# Nanobody replacements against a Leptospira SRPBCC protein

The target was an SRPBCC domain-containing protein from Leptospira: METIRFSILIDADVKTVWHKMLEDSSYRIWAKEFHEGSYFEGSWEKESEIRFLAQDENDKPQGMYAKIRENIPYQFISIEHIGLISGGVIDTESEEVKNGPPLLKTIRFKKNPMEKQS

The starting nanobody, numbered sequentially like the target, was: QVQLQESGGGLVQAGGSLRLSCAASGSTAWILNMGWYRQAPGKEREFVAGISRGGSTKYADSVKGRFTISRDNDTVYLQMNSLKPEDTAVYYCAAGVWPFDLFTGEVDYWGQGTQVTVSS

Predicted structure:
Amino acid sequence: METIRFSILIDADVKTVWHKMLEDSSYRIWAKEFHEGSYFEGSWEKESEIRFLAQDENDKPQGMYAKIRENIPYQFISIEHIGLISGGVIDTESEEVKNGPPLLKTIRFKKNPMEKQS
Amino acid sequence: QVQLQESGGGLVQAGGSLRLSCAASGSTAWILNMGWYRQAPGKEREFVAGISRGGSTKYADSVKGRFTISRDNDTVYLQMNSLKPEDTAVYYCAAGVWPFDLFTGEVDYWGQGTQVTVSS
Repeated sequence: METIRFSILIDADVKTVWHKMLEDSSYRIWAKEFHEGSYFEGSWEKESEIRFLAQDENDKPQGMYAKIRENIPYQFISIEHIGLISGGVIDTESEEVKNGPPLLKTIRFKKNPMEKQS
Repeated sequence: QVQLQESGGGLVQAGGSLRLSCAASGSTAWILNMGWYRQAPGKEREFVAGISRGGSTKYADSVKGRFTISRDNDTVYLQMNSLKPEDTAVYYCAAGVWPFDLFTGEVDYWGQGTQVTVSS
């Protein structure tokens, strides 16, 4: 089993960044770097389902179907990939989903003490 | 599982051009970002260029104006023009599948790498 972990080092107030990343309107603004029209549906609460979405060429939702495994406000969120969405259809059962490694992303919100990238 | 296979590396003289290709296979339906990193001997792997599913591109300052990244479905290309000896490195294809990879620069899948050597 492989767990993917990373931390976000923040040069600003952690509480402000938390809200900017997760709130619906702010999410839509920063997520457009992936795809114009990116959004999410669902909840960030522990054990809630959440879908990270955009529209495909036929105006059908496509994206990642996930579950929140942990949410400690202003500290970290753990998100587990449980399926894919293609053409508006949720797929949690195919061999592609079952044979892929389970991806657990943990996002840690930490103050960046000296983060200057060259 | 996603597999990334690079091609197009080789030996080229300074001022020349190369075009790298990277084909993704496997569970590719949700690849959001693809791009290229490079690693020169004795140095850390560094970002070169990236392209999102929506077509947005980003480039390292050292390659702006010389390199162009493009994407056709699950294949990404890196056109490298005006090559310099300092561009010599192993070039790795990279893919990200999480929206949050934009914040962190983290790579979820790596290719095996293709050698680019620029002679003076």

All structures and effects described here were predicted computationally, and none was measured.

## 1. P99M

In the nanobody's CDR3, P99 rested against target W30 and F52. With methionine there, the variant scored about level with the starting design, which remained the current lead. M99 touched target Y27 instead, and the nanobody moved, with CDR1 gaining hydrogen bonds to target E96 but losing other contacts. These changes may have cancelled out.

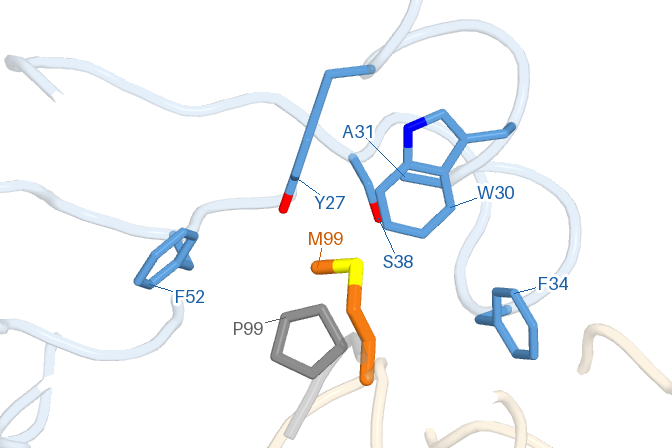
P99M near target Y27, W30 and F52, with the old side chain gray, the new one orange and target residues blue. Throughout, dashed lines are the polar contacts of just the one model drawn; the text counts only contacts that most of the models share.

## 2. F100Y

CDR3 residue F100 occupied a hydrophobic pocket formed by target M21, W30, W44, F52, I79 and I107. Adding a hydroxyl left the score essentially unchanged, and the current lead stayed. The variant could not be placed reliably, however, so the tie said little about whether tyrosine fitted.

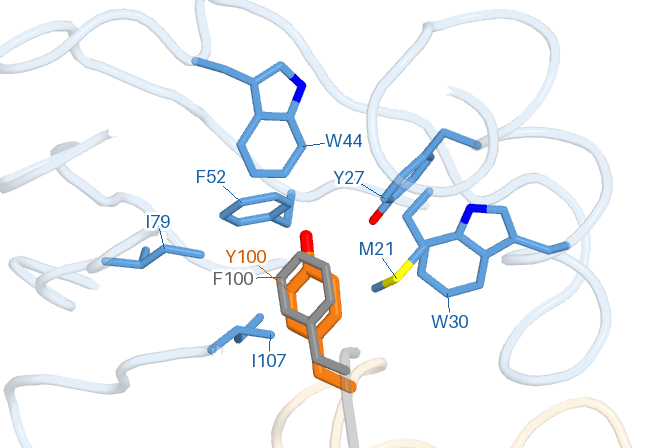
F100Y with target M21, W30, W44 and F52.

## 3. G54Y+P99A

G54 in CDR2 made a backbone hydrogen bond with target F34, while P99 lay against target W30 and F52. Together the replacements were predicted to improve binding, and the variant became the current lead. Y54 reached target H35 and Q62, whereas A99 had no consistent partner. The nanobody also settled differently, bringing its own W30 against target H81, I82 and G83. Either replacement, or both, could have been responsible.

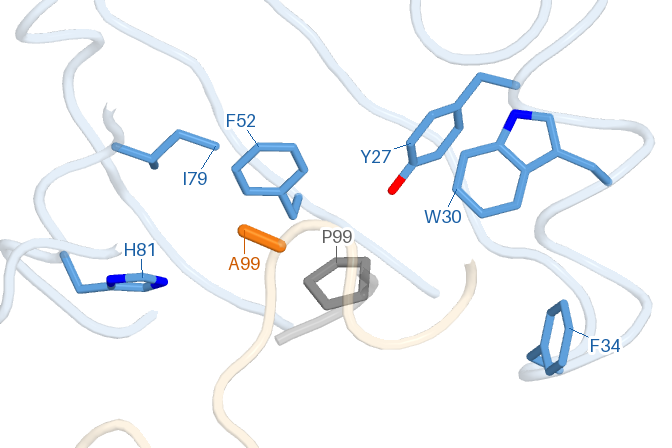
P99A with target Y27, W30, F34 and F52.

## 4. L102E

L102 in CDR3 leaned on F34, in a target helix. Glutamate scored above the current lead and was carried forward. E102 still touched F34 and formed no new salt bridge, so the contacts did not explain the gain. Perhaps the position was exposed enough to favor a charged tip.

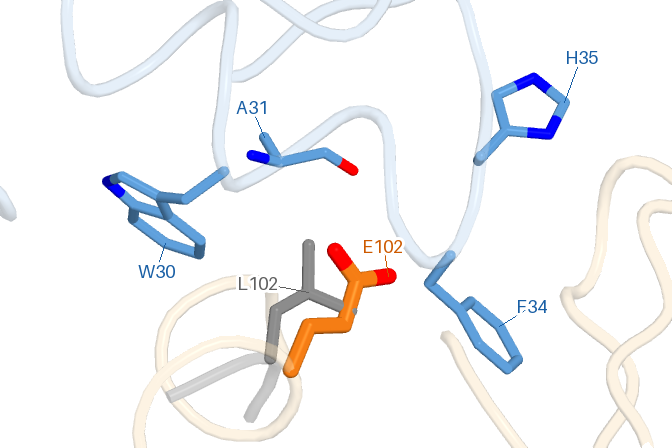
L102E beside target W30, F34 and H35.

## 5. A99P

The nanobody's A99 only grazed target Y27 and W30. Restoring proline was predicted to weaken binding, so alanine stayed. P99 regained target F52, but nanobody W30 lost its contact with target I82 and its hydrogen bond to the backbone of target P101. Proline's rigid backbone may have disturbed how the loops sat. With Y54 present, alanine evidently had value of its own.

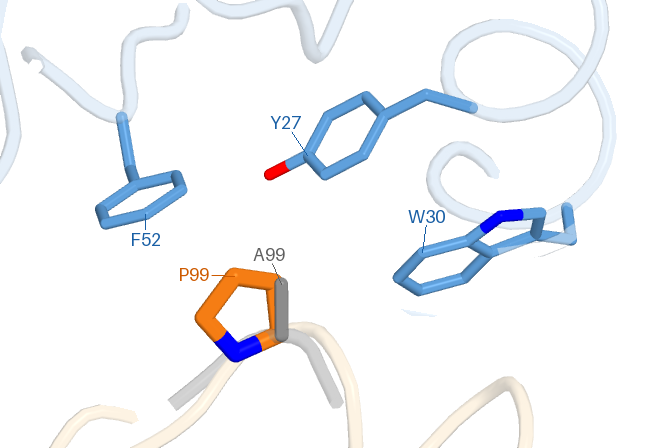
A99P with target Y27, W30 and F52.

## 6. Y54N+E102M

Nanobody Y54 lay against target H35, A54 and Q62, and E102 against target F34. The double replacement scored below the current lead and was dropped. N54 hydrogen-bonded to target H35 and the E36 backbone but no longer reached A54 or Q62, while M102 hardly met F34. The nanobody changed position too. The new hydrogen bonds apparently did not offset the losses, though neither replacement could be blamed separately.

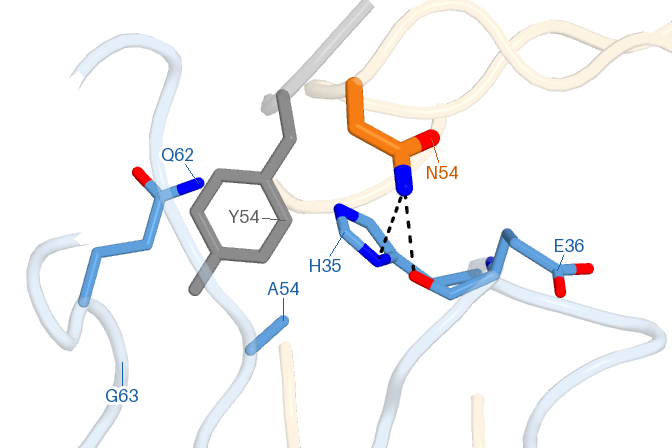
Y54N with target H35, E36, A54 and Q62.

## 7. D108M

D108 in CDR3 formed a salt bridge with target K105 and touched target I4 and F6. Methionine was predicted to impair binding severely and was not kept. No dependable binding arrangement emerged. A neutral side chain cannot pair with lysine's charge, which was the likely cause.

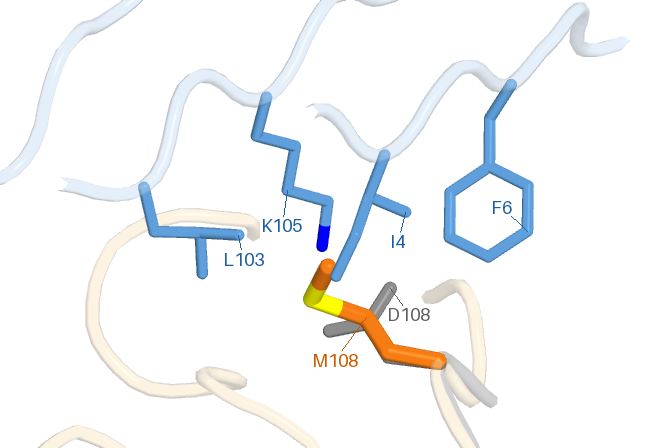
D108M, overlaid on the earlier design's pose, with target I4, F6 and K105.

## 8. F100Y

In the current lead, F100 was surrounded by target M21, L22, W30, W44 and I107. Tyrosine scored far below it and was discarded. As before, the complex was uncertain. The hydroxyl probably added unwelcome bulk and polarity to a greasy pocket, a cost that may have shown only once the lead had improved.

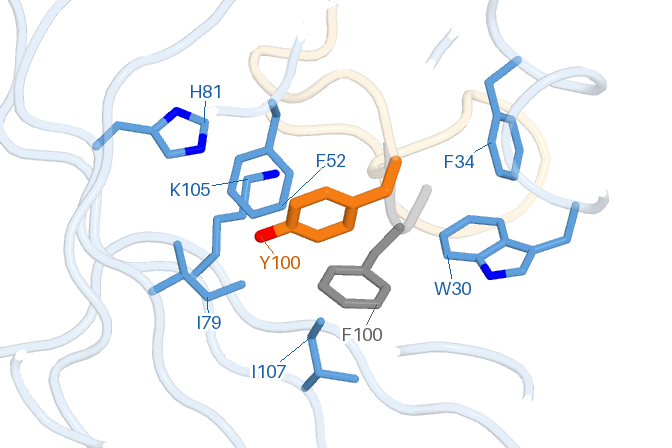
F100Y with target W30, F52, I79 and I107.

## 9. F100W

Tryptophan was next tried in place of F100, in the same pocket by target M21 and W44. This was predicted to weaken binding sharply, and phenylalanine stayed. The nanobody had no reliable placement, plausibly because the larger indole overfilled the space.

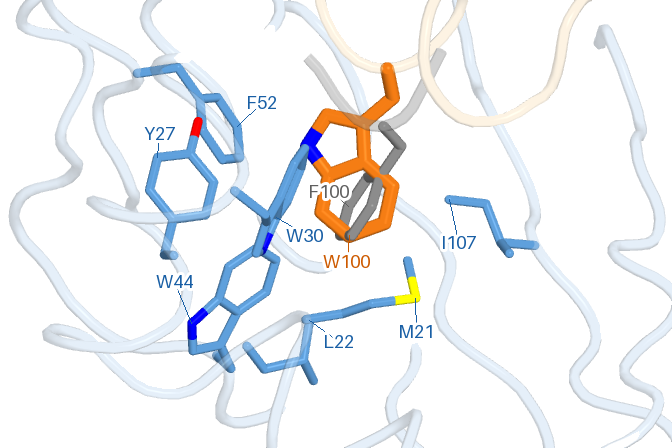
F100W among target M21, L22, W30 and W44.

## 10. W30M

The nanobody's W30, in CDR1, covered target M64, H81, I82, G83, L84, V97 and L103 and hydrogen-bonded to the target P101 backbone. With methionine, the design fell far below the current lead and was set aside. Its position on the target became uncertain. A slender, flexible chain presumably could not replace the indole's broad face or its hydrogen-bond donor.

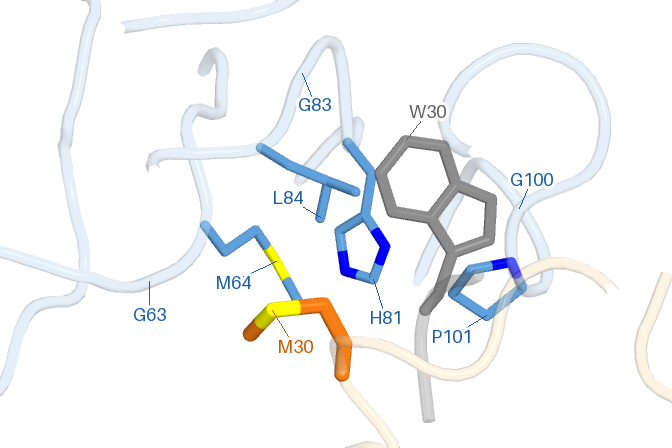
W30M with target M64, H81, L84 and P101.

## 11. W30I+E106A+D108F

This variant altered nanobody W30 on that same patch, CDR3 residue E106 against target F6, and D108, the partner of target K105. The combination was predicted to impair binding greatly and went no further. No trustworthy complex was obtained. Losing W30 or D108 had each been costly alone, so either might have sufficed; the effect of E106A remained unknown.

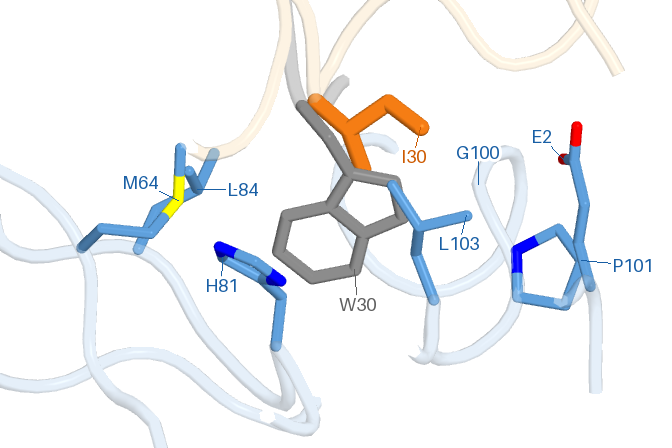
W30I, overlaid on the earlier design's pose, with target M64, H81, L84 and L103.

## 12. F100I

Nanobody F100 still contacted target M21, L22, W30, W44 and I107. Isoleucine was predicted to strengthen binding, giving a new current lead. I100 kept M21, W30 and I107, gave up L22 and W44, and touched target K105. Nearby, nanobody W98 gained target L103 and L104, and A99 met target F52, although nanobody W30 lost its hydrogen bond. A smaller hydrophobic residue may have let CDR3 seat better, consistent with larger rings bringing no benefit.

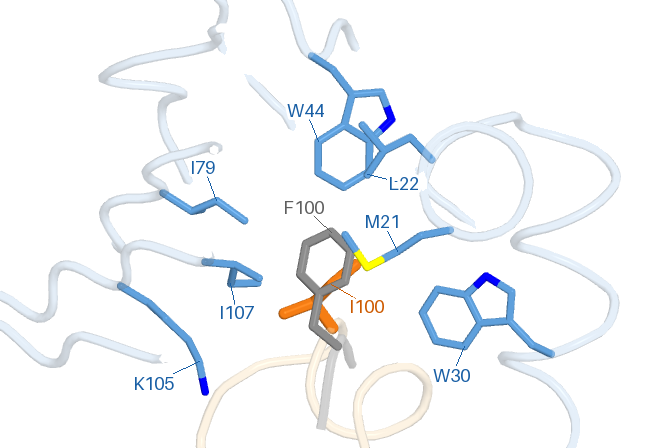
F100I with target M21, W30, K105 and I107.

## 13. A99P

Nanobody A99 now touched target F52. Proline scored below the current lead, and alanine was retained. P99 held F52 and added target M64, which nanobody W98 also reached and nanobody L32 lost. Extra contact thus did not help, again suggesting a cost from constraining the backbone.

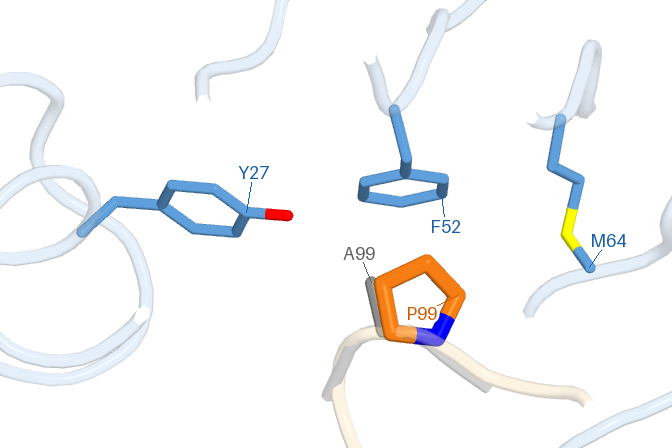
A99P with target Y27, F52 and M64.

## 14. F103I

F103 in CDR3 lay across the target's helical residues V17, K20, M21 and W30. Isoleucine was predicted to weaken binding substantially and was rejected. I103 kept only W30, and a salt bridge between nanobody E106 and target K105 disappeared. Unlike position 100, this site seemed to need the ring's reach.

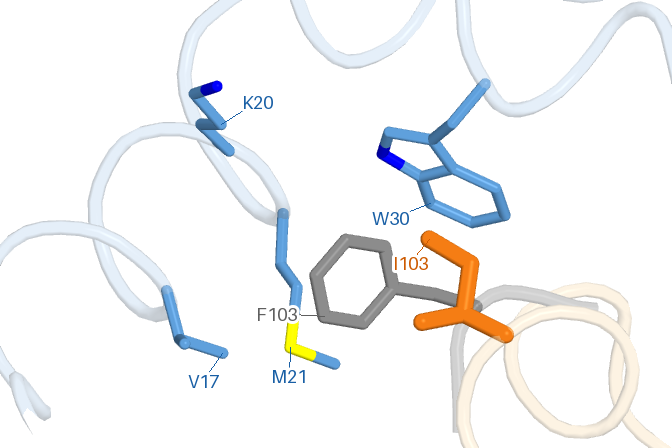
F103I with target V17, K20, M21 and W30.

## 15. Y54F

Nanobody Y54 touched target F34, H35, A54 and Q62. Removing its hydroxyl put the variant far below the current lead, so tyrosine stayed. F54 kept these neighbors except F34, a small change that hardly explained so large a drop. The hydroxyl may have suited the polar surroundings, but no hydrogen bond from it was seen.

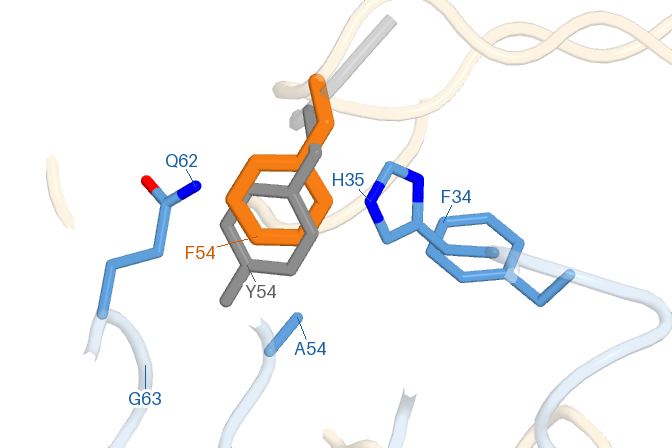
Y54F with target F34, H35, A54 and Q62.

## 16. A29S+S56G+W98F

A29 in CDR1 touched target E96, and S56 in CDR2 hydrogen-bonded to target H35. W98 in CDR3 lay over target I79, E80, H81, L103, L104 and K105. The variant scored above the current lead and took its place. S29 added a hydrogen bond to E96, G56 bonded to H35 through its backbone, and F98 kept all of tryptophan's neighbors but E80. The serine's bond was a plausible contributor, although no replacement was tested alone.

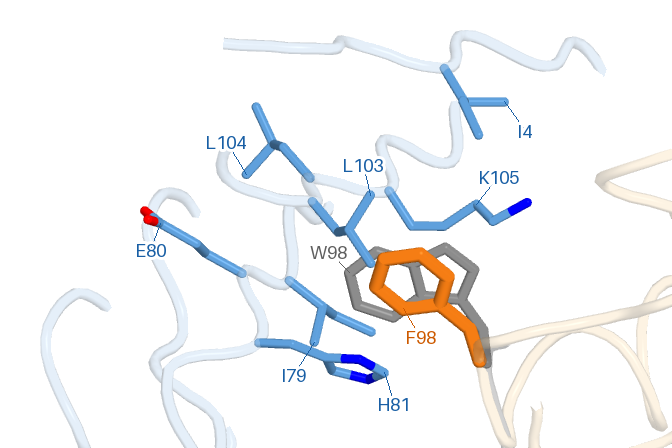
W98F with target I79, H81, L103 and K105.

## 17. F103V

Nanobody F103 still spanned target V17, K20, M21 and W30. Valine was predicted to impair binding markedly and was not adopted. V103 touched target M21, Y27 and W30 but missed V17 and K20, while nanobody I100 lost target W30. As with isoleucine, a short branched chain seemed unable to bridge these helices.

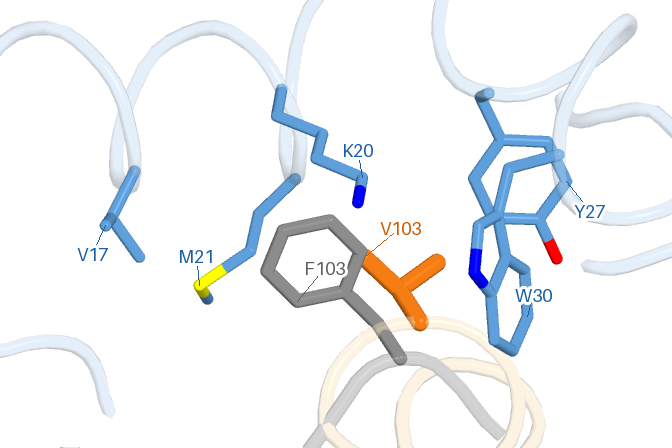
F103V with target V17, K20, M21, Y27 and W30.

## What the predictions favor

The best design was variant 16, carrying A29S+G54Y+S56G+W98F+P99A+F100I+L102E. It scored far above the start, with a confidently predicted interface: QVQLQESGGGLVQAGGSLRLSCAASGSTSWILNMGWYRQAPGKEREFVAGISRYGGTKYADSVKGRFTISRDNDTVYLQMNSLKPEDTAVYYCAAGVFAIDEFTGEVDYWGQGTQVTVSS

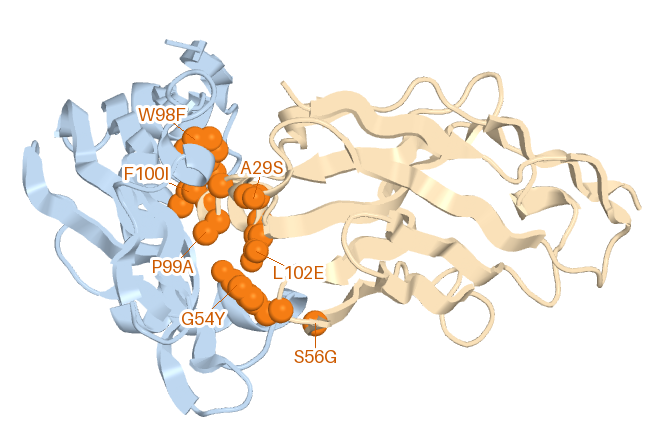
The final complex, with the target pale blue, the nanobody pale orange and side chains that differ from the start as orange spheres.

The predictions favored distinct hydrophobic shapes at distinct sites. Nanobody position 30 called for tryptophan over target M64, H81 and L84, and position 103 for phenylalanine across target V17, K20, M21 and W30. The pocket by target M21 and I107 preferred a compact isoleucine at 100, supported by alanine at 99. An aromatic residue at 98 covered target I79, H81 and L103 throughout.

Among polar residues, the models favored aspartate at 108, which joined nanobody D101 in pairing with target K105, along with tyrosine at 54 beside target H35 and Q62, and glutamate at 102 by target F34. Serine at 29, glycine at 56 and phenylalanine at 98 were supported only as a group.

The predictions argued against rings larger than phenylalanine at 100, aliphatic residues at 30 or 103, proline at 99, and removing either the hydroxyl at 54 or the charge at 108.